Side-chain swaps in a minibinder against an anti-sigma factor antagonist

Target, from a Succinatimonas anti-sigma factor antagonist: MKITPENFEKYTILTVEGRVDATTAETFYTQTAEFLEKDNKPLLLDFSNLEYISSAGLRSVLKIAKNCQTKHLFFACFALQKPVADVFKFSGFNTIIKIFADKDSAIASLTC

Starting binder, 87 residues: MKKKRKRKLYRRRIEVYGLIIDIEATEEALEDLLDIIDIMKELYEDNGWSEEEFRERARRFVYGAAELDSEENGDGEERFRVRITLQ

The site on the target was mostly helical. Its nonpolar residues, including L58, L62, V87, F90, F93 and I96, lay alongside the positively charged R59, K63 and K66 and the polar S55 and Q69. The binder laid its first helix along the charged stretch and its second against S55 and the region around S91. All structures and binding effects described here are computational predictions, not measurements. Each trial altered the best design so far, called the current lead.

Trial 1 made the swap L43E in the binder's first helix, where leucine rested against target L62 and K66. The prediction flagged a large loss of affinity. No reliable bound arrangement emerged. Although glutamate might have paired with K66, putting a charge beside nonpolar L62 probably cost more than it returned.

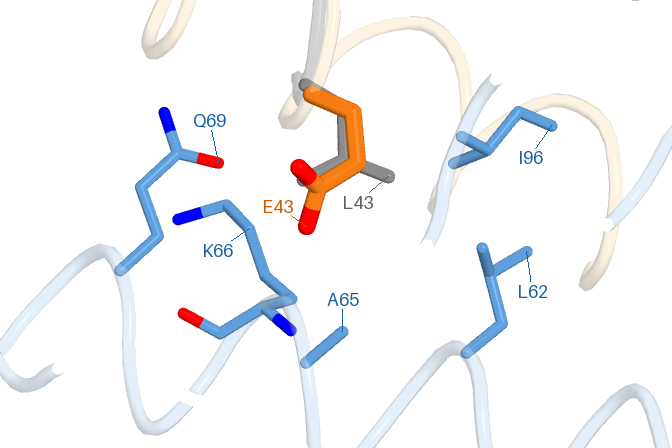
L43E overlaid on the earlier pose, with the old side chain gray, the new one orange, and target L62, A65, K66, Q69 and I96 blue. Only one of the repeated predictions is pictured each time, with dashes for its possible hydrogen bonds; the text follows the consensus of the predictions, so the two can differ.

Trial 2 combined M40W and L43N, replacing a methionine that touched target I96 and the same leucine. With these swaps, predicted binding weakened sharply. The binder could not be placed with confidence. Tryptophan may have crowded the interface and asparagine may have been too polar, but neither was tested alone.

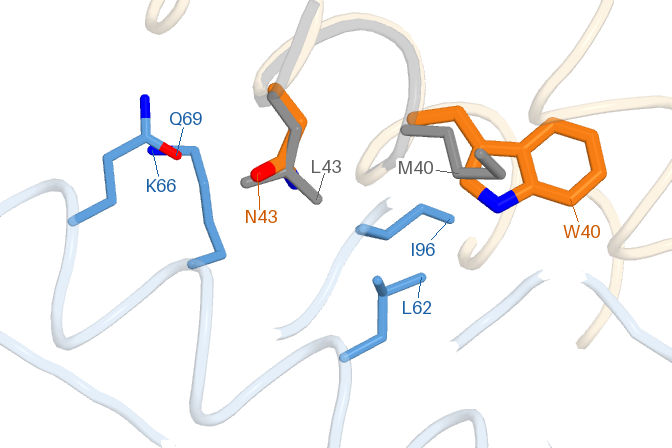
L43N and M40W overlaid on the earlier pose, near target L62, K66, Q69 and I96.

Trial 3 introduced R60S in the second helix. The arginine had hydrogen-bonded to the backbone of target K89 and lain against S91 and G92. The model indicated a weaker interface. The variant's placement was uncertain, but serine was presumably too short to reach the same backbone.

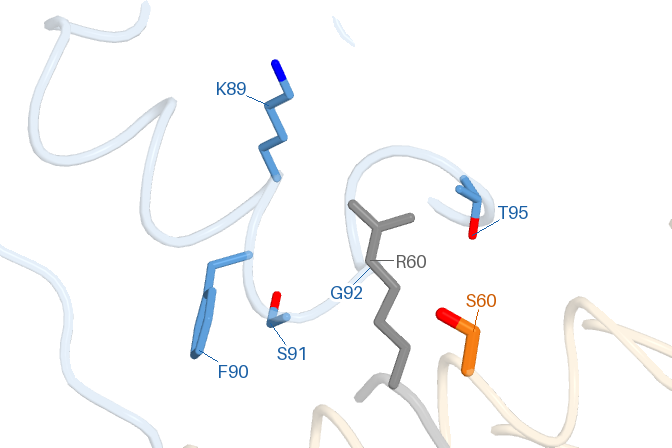
R60S beside target K89, F90, S91, G92 and T95.

Trial 4 tested L68M, at a second-helix leucine that contacted target S55 and V87. After this swap, the binder was expected to lose affinity relative to the current lead. Methionine kept both neighbors and added target S54 and L58, while binder L43 lost contact with target L62. The longer, more flexible side chain may have reached farther at the expense of the fit elsewhere.

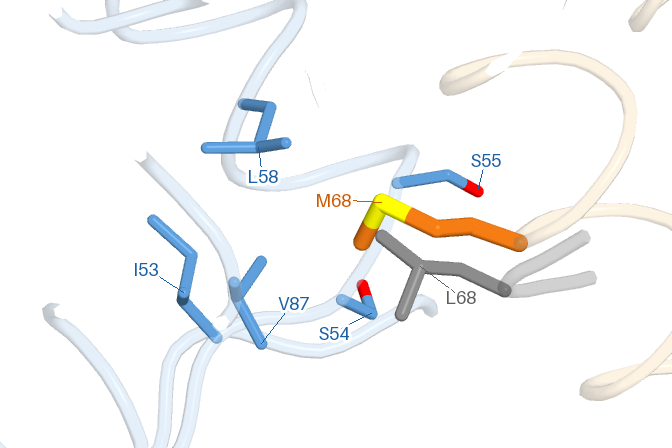
L68M among target S54, S55, L58 and V87.

Trial 5 paired L43M with F61Q. Binder L43 had touched target L62 and K66, while F61 nestled among target L58, L62, S91 and F93 and shared a backbone hydrogen bond with S91. Placed in the current lead, the pair shifted predicted binding unfavorably. Both new residues touched target I96, and Q61 hydrogen-bonded to target T95 and the G92 backbone. Binder I36, D46 and R57 also lost contacts. The new polar bonds probably could not replace the ring's packing, though L43M may have contributed.

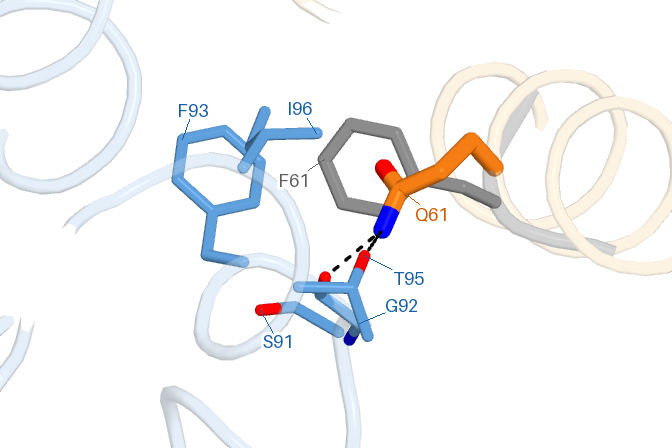
F61Q, with the old binder overlaid on the new pose, near target G92, F93, T95 and I96.

Trial 6 combined D46Y and R57T. Binder D46 had formed a salt bridge with target K66 and touched Q69, while binder R57 lay against target T95 and I96. For binding to the target, the pair was predicted to be harmful. No dependable structure of the complex resulted. Losing either the charge pair or the arginine's reach could have been responsible.

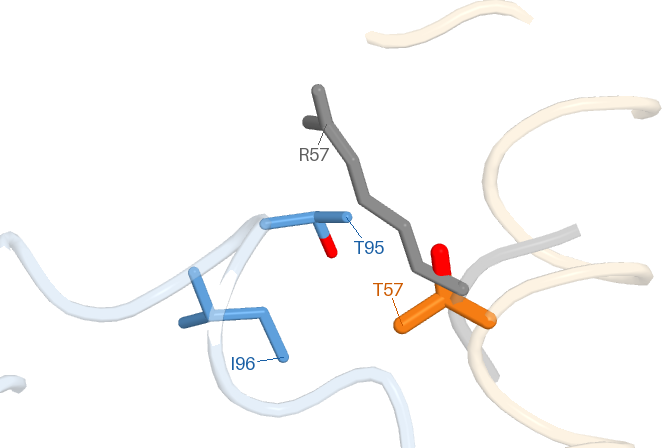
R57T beside target T95 and I96.

Trial 7 made the swap I36L, where the first helix met target R59. The calculation flagged a loss of affinity. Leucine still touched R59, and binder E72 gained packing against target Y52, but binder M40 and R57 parted from target I96 and T95, respectively. Moving a side-chain branch may have been enough to change how the helices sat.

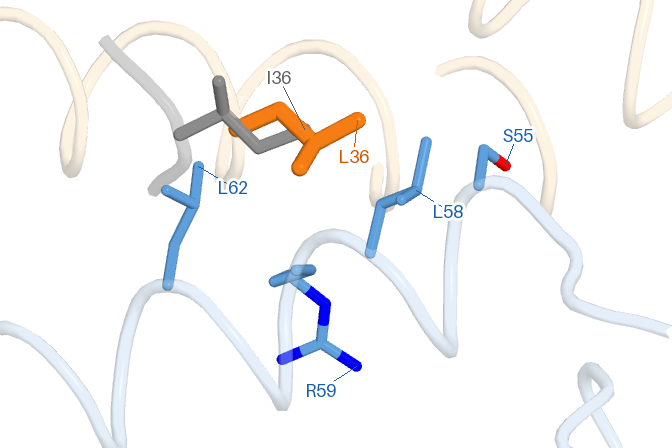
I36L near target S55, L58, R59 and L62.

Trial 8 introduced E24L in the binder's second strand, at a position with no persistent target contact. With this swap, predicted binding improved, and the variant became the current lead. Leucine made no lasting contact either, so the interface contacts did not explain the gain. An effect on the binder's own fold was one possibility.

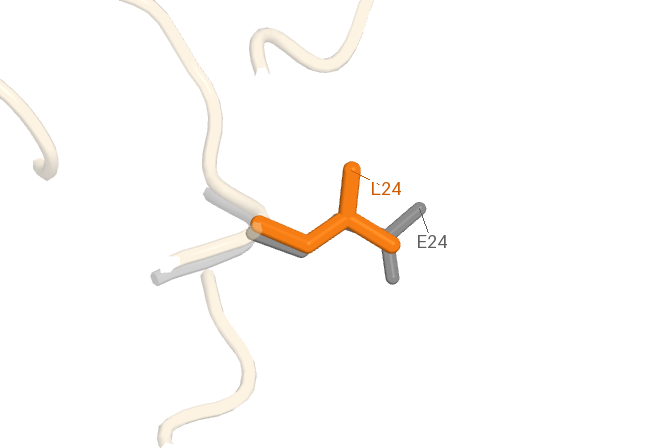
E24L, with no target residue close enough to be drawn.

Trial 9 tested R57F, at an arginine that only grazed target T95 in the current lead. According to the model, the swap greatly weakened the interface. No convincing bound position was found. So faint a contact hardly accounted for the loss; the rigid ring may have fitted poorly, or the arginine may have supported the binder's structure.

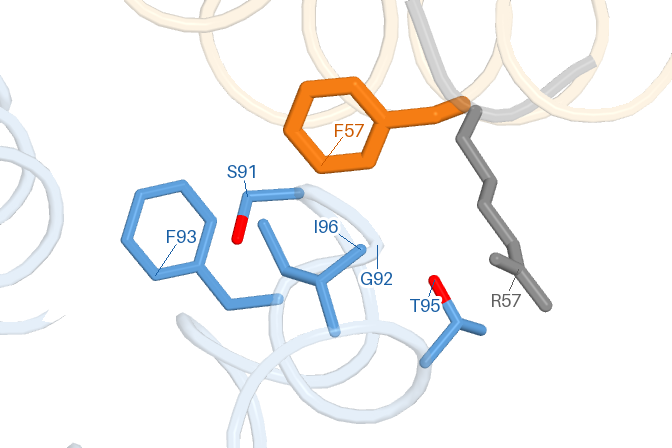
R57F near target G92, F93, T95 and I96.

Trial 10 brought together D35E and D46H in the first helix. The aspartates had formed salt bridges with target R59 and K66, respectively, and D46 also touched and hydrogen-bonded to target Q69. After these swaps, the binder showed a computed gain in affinity, and both were carried forward. E35 now rested against target K63, and H46 against Q69. Both old salt bridges were gone, suggesting that they were dispensable, but the gain could not be assigned to either swap.

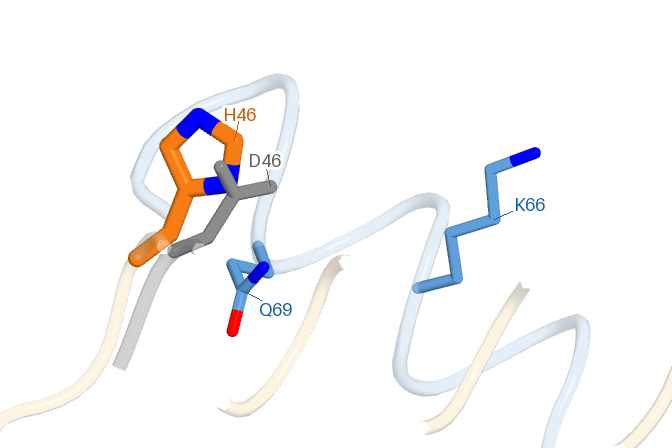
D46H beside target K66 and Q69.

Trial 11 made the swap L68E, at a leucine that now lay against target V87 and F90. In the current lead, it shifted modelled binding very unfavorably. The binder had no well-defined placement. Glutamate would likely have had to shed water against nonpolar neighbors that offered no compensating charge.

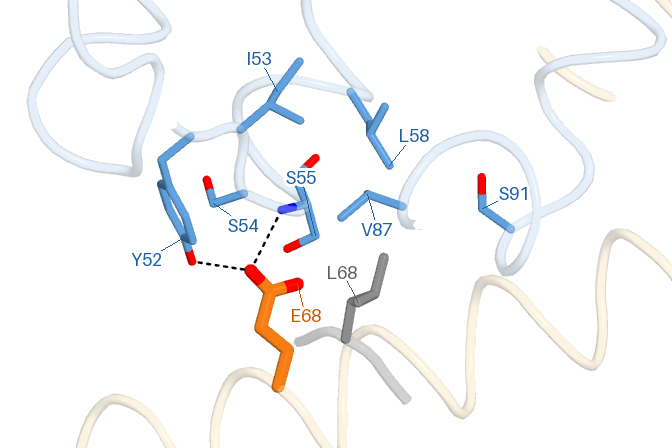
L68E near target Y52, S55, L58, V87 and S91.

Trial 12 combined I36M and Y44F. Binder I36 touched target R59 and L62, whereas binder Y44 had no consistent partner on the target. For predicted binding, the pair was very harmful. M36 kept the same neighbors and F44 stayed out of contact, but binder E35 lost target K63, N47 lost its hydrogen bond to target Q69, and F61 lost target L58. As with I36L, a new shape may have disturbed packing elsewhere, although removing the tyrosine hydroxyl could also have mattered.

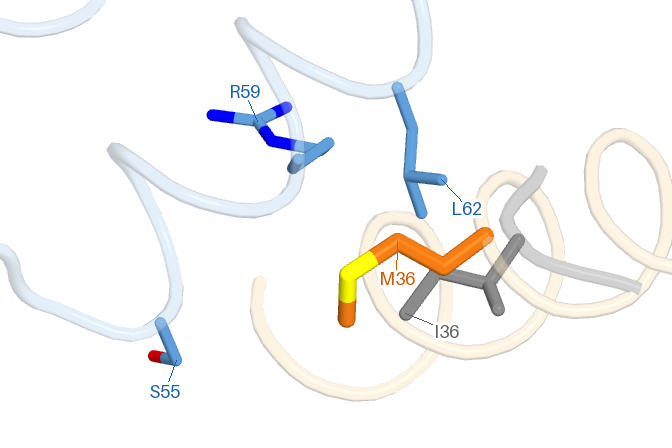
I36M beside target S55, R59 and L62.

Trial 13 paired I39V with R57Q. Binder I39 sat among target L62, K63 and K66, and binder R57 touched target T95. The prediction flagged a steep drop in affinity. The complex was too uncertain to yield new contacts. Both swaps shortened side chains and may have left gaps, but their effects could not be separated.

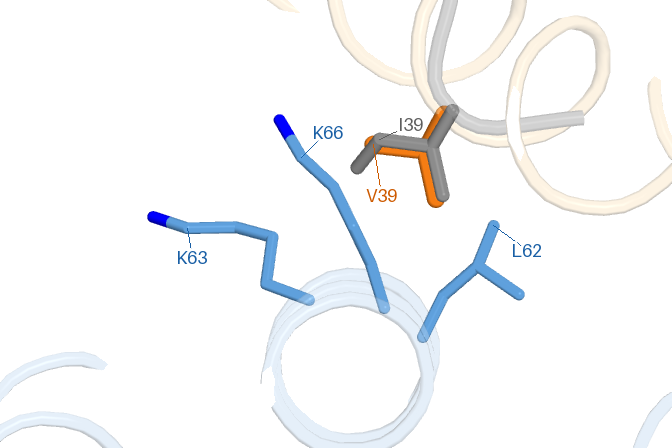
I39V among target L62, K63 and K66.

Trial 14 combined the reversion E35D with R60Y. Binder E35 had touched target K63, while R60 bonded to the target's K89 backbone and lay against G92. With this pair, computed binding weakened greatly. No trustworthy arrangement emerged. Tyrosine, like serine earlier, probably could not reproduce arginine's hydrogen bond, though the shorter residue at position 35 may have added to the loss.

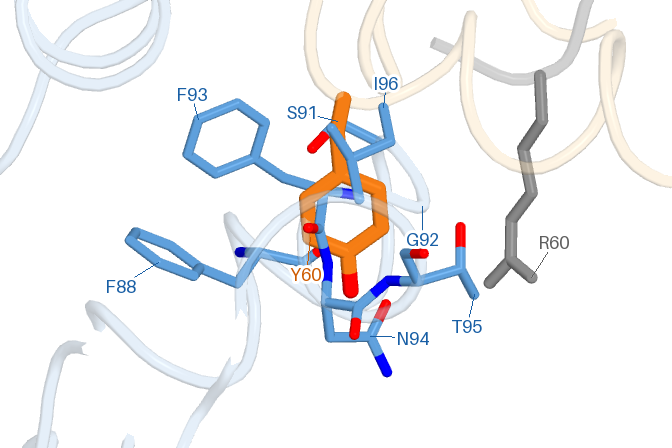
R60Y overlaid on the earlier pose, near target F88, S91, G92, N94 and T95.

Trial 15 introduced M40L and A65Q, one in each helix. Binder M40 contacted target I96, and binder A65 only brushed target S55. The model indicated a stronger interface, and the variant became the current lead. L40 now touched target L62, while Q65 lay against target S55 and R59, hydrogen-bonding to R59 and the S55 backbone. Binder L68 exchanged target V87 for S55. Glutamine plausibly reached polar partners unavailable to alanine, although the packing of L40 could equally have helped.

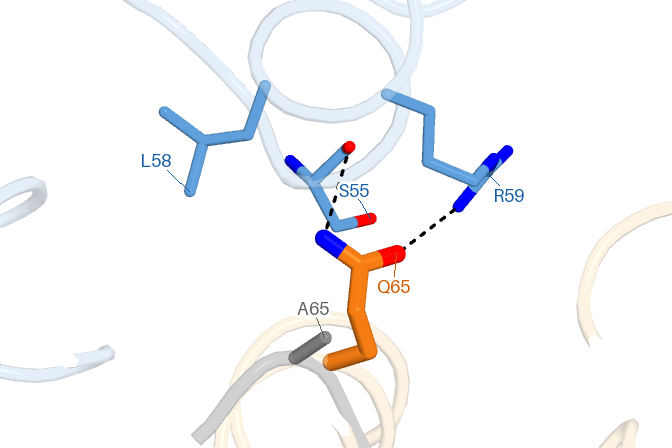
A65Q beside target S55, L58 and R59.

Trial 16 tested F61P. The phenylalanine contacted target L58, L62, S91, F93 and I96 and retained its backbone bond to S91. After the swap, predicted affinity fell far below that of the current lead. The binder could not be positioned reliably. Proline removed the aromatic ring and, lacking a backbone amide hydrogen, probably distorted the second helix as well.

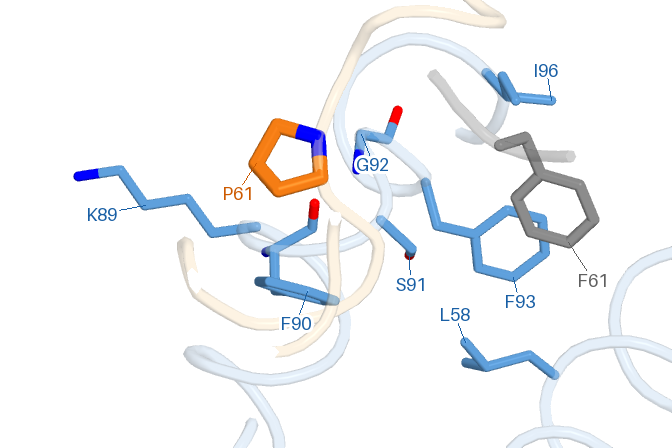
F61P overlaid on the earlier pose, near target L58, S91, F93 and I96.

The best design overall came from trial 15 and carried E24L, D35E, M40L, D46H and A65Q. It was predicted to bind far better than the starting design.

Final binder: MKKKRKRKLYRRRIEVYGLIIDILATEEALEDLLEIIDILKELYEHNGWSEEEFRERARRFVYGQAELDSEENGDGEERFRVRITLQ

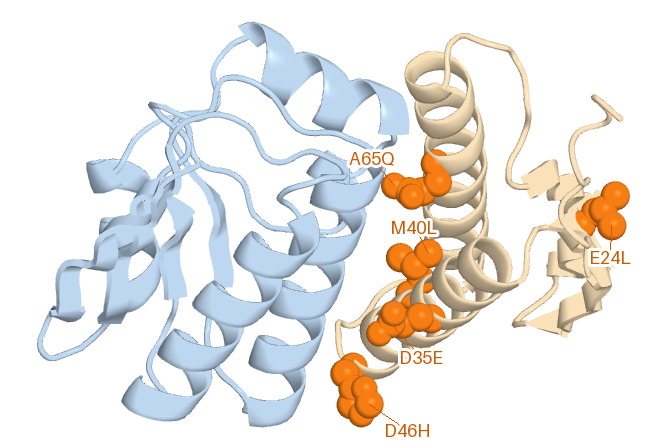
The final complex, with the target pale blue, the binder pale orange, and side chains that differ from the start as orange spheres.

The predictions favored a binder that covered the target's nonpolar surface with closely fitting side chains: an aromatic F61 against target L58, L62 and F93, aliphatic I36, I39 and L40 around target L62, and L68 against target F90. Leucine was also preferred at binder position 43. Shape seemed to matter along with hydrophobicity, since even I36L and L68M lowered predicted binding.

Around that center, the favored design used polar side chains with enough reach. Binder R60 bonded to the target's K89 backbone, R57 met target T95, and Q65 engaged target S55 and R59. Binder D32 and E42, never varied, paired with target R59 and K66, while binder E35 and H46 lay against target K63 and Q69. The swaps at 35 and 46, like those at 40 and 65, were supported only as a pair, whereas E24L helped alone from outside the interface. The predictions argued against acidic residues at binder positions 43 and 68, against replacing R57 or R60, and against giving up the ring at 61, especially for proline.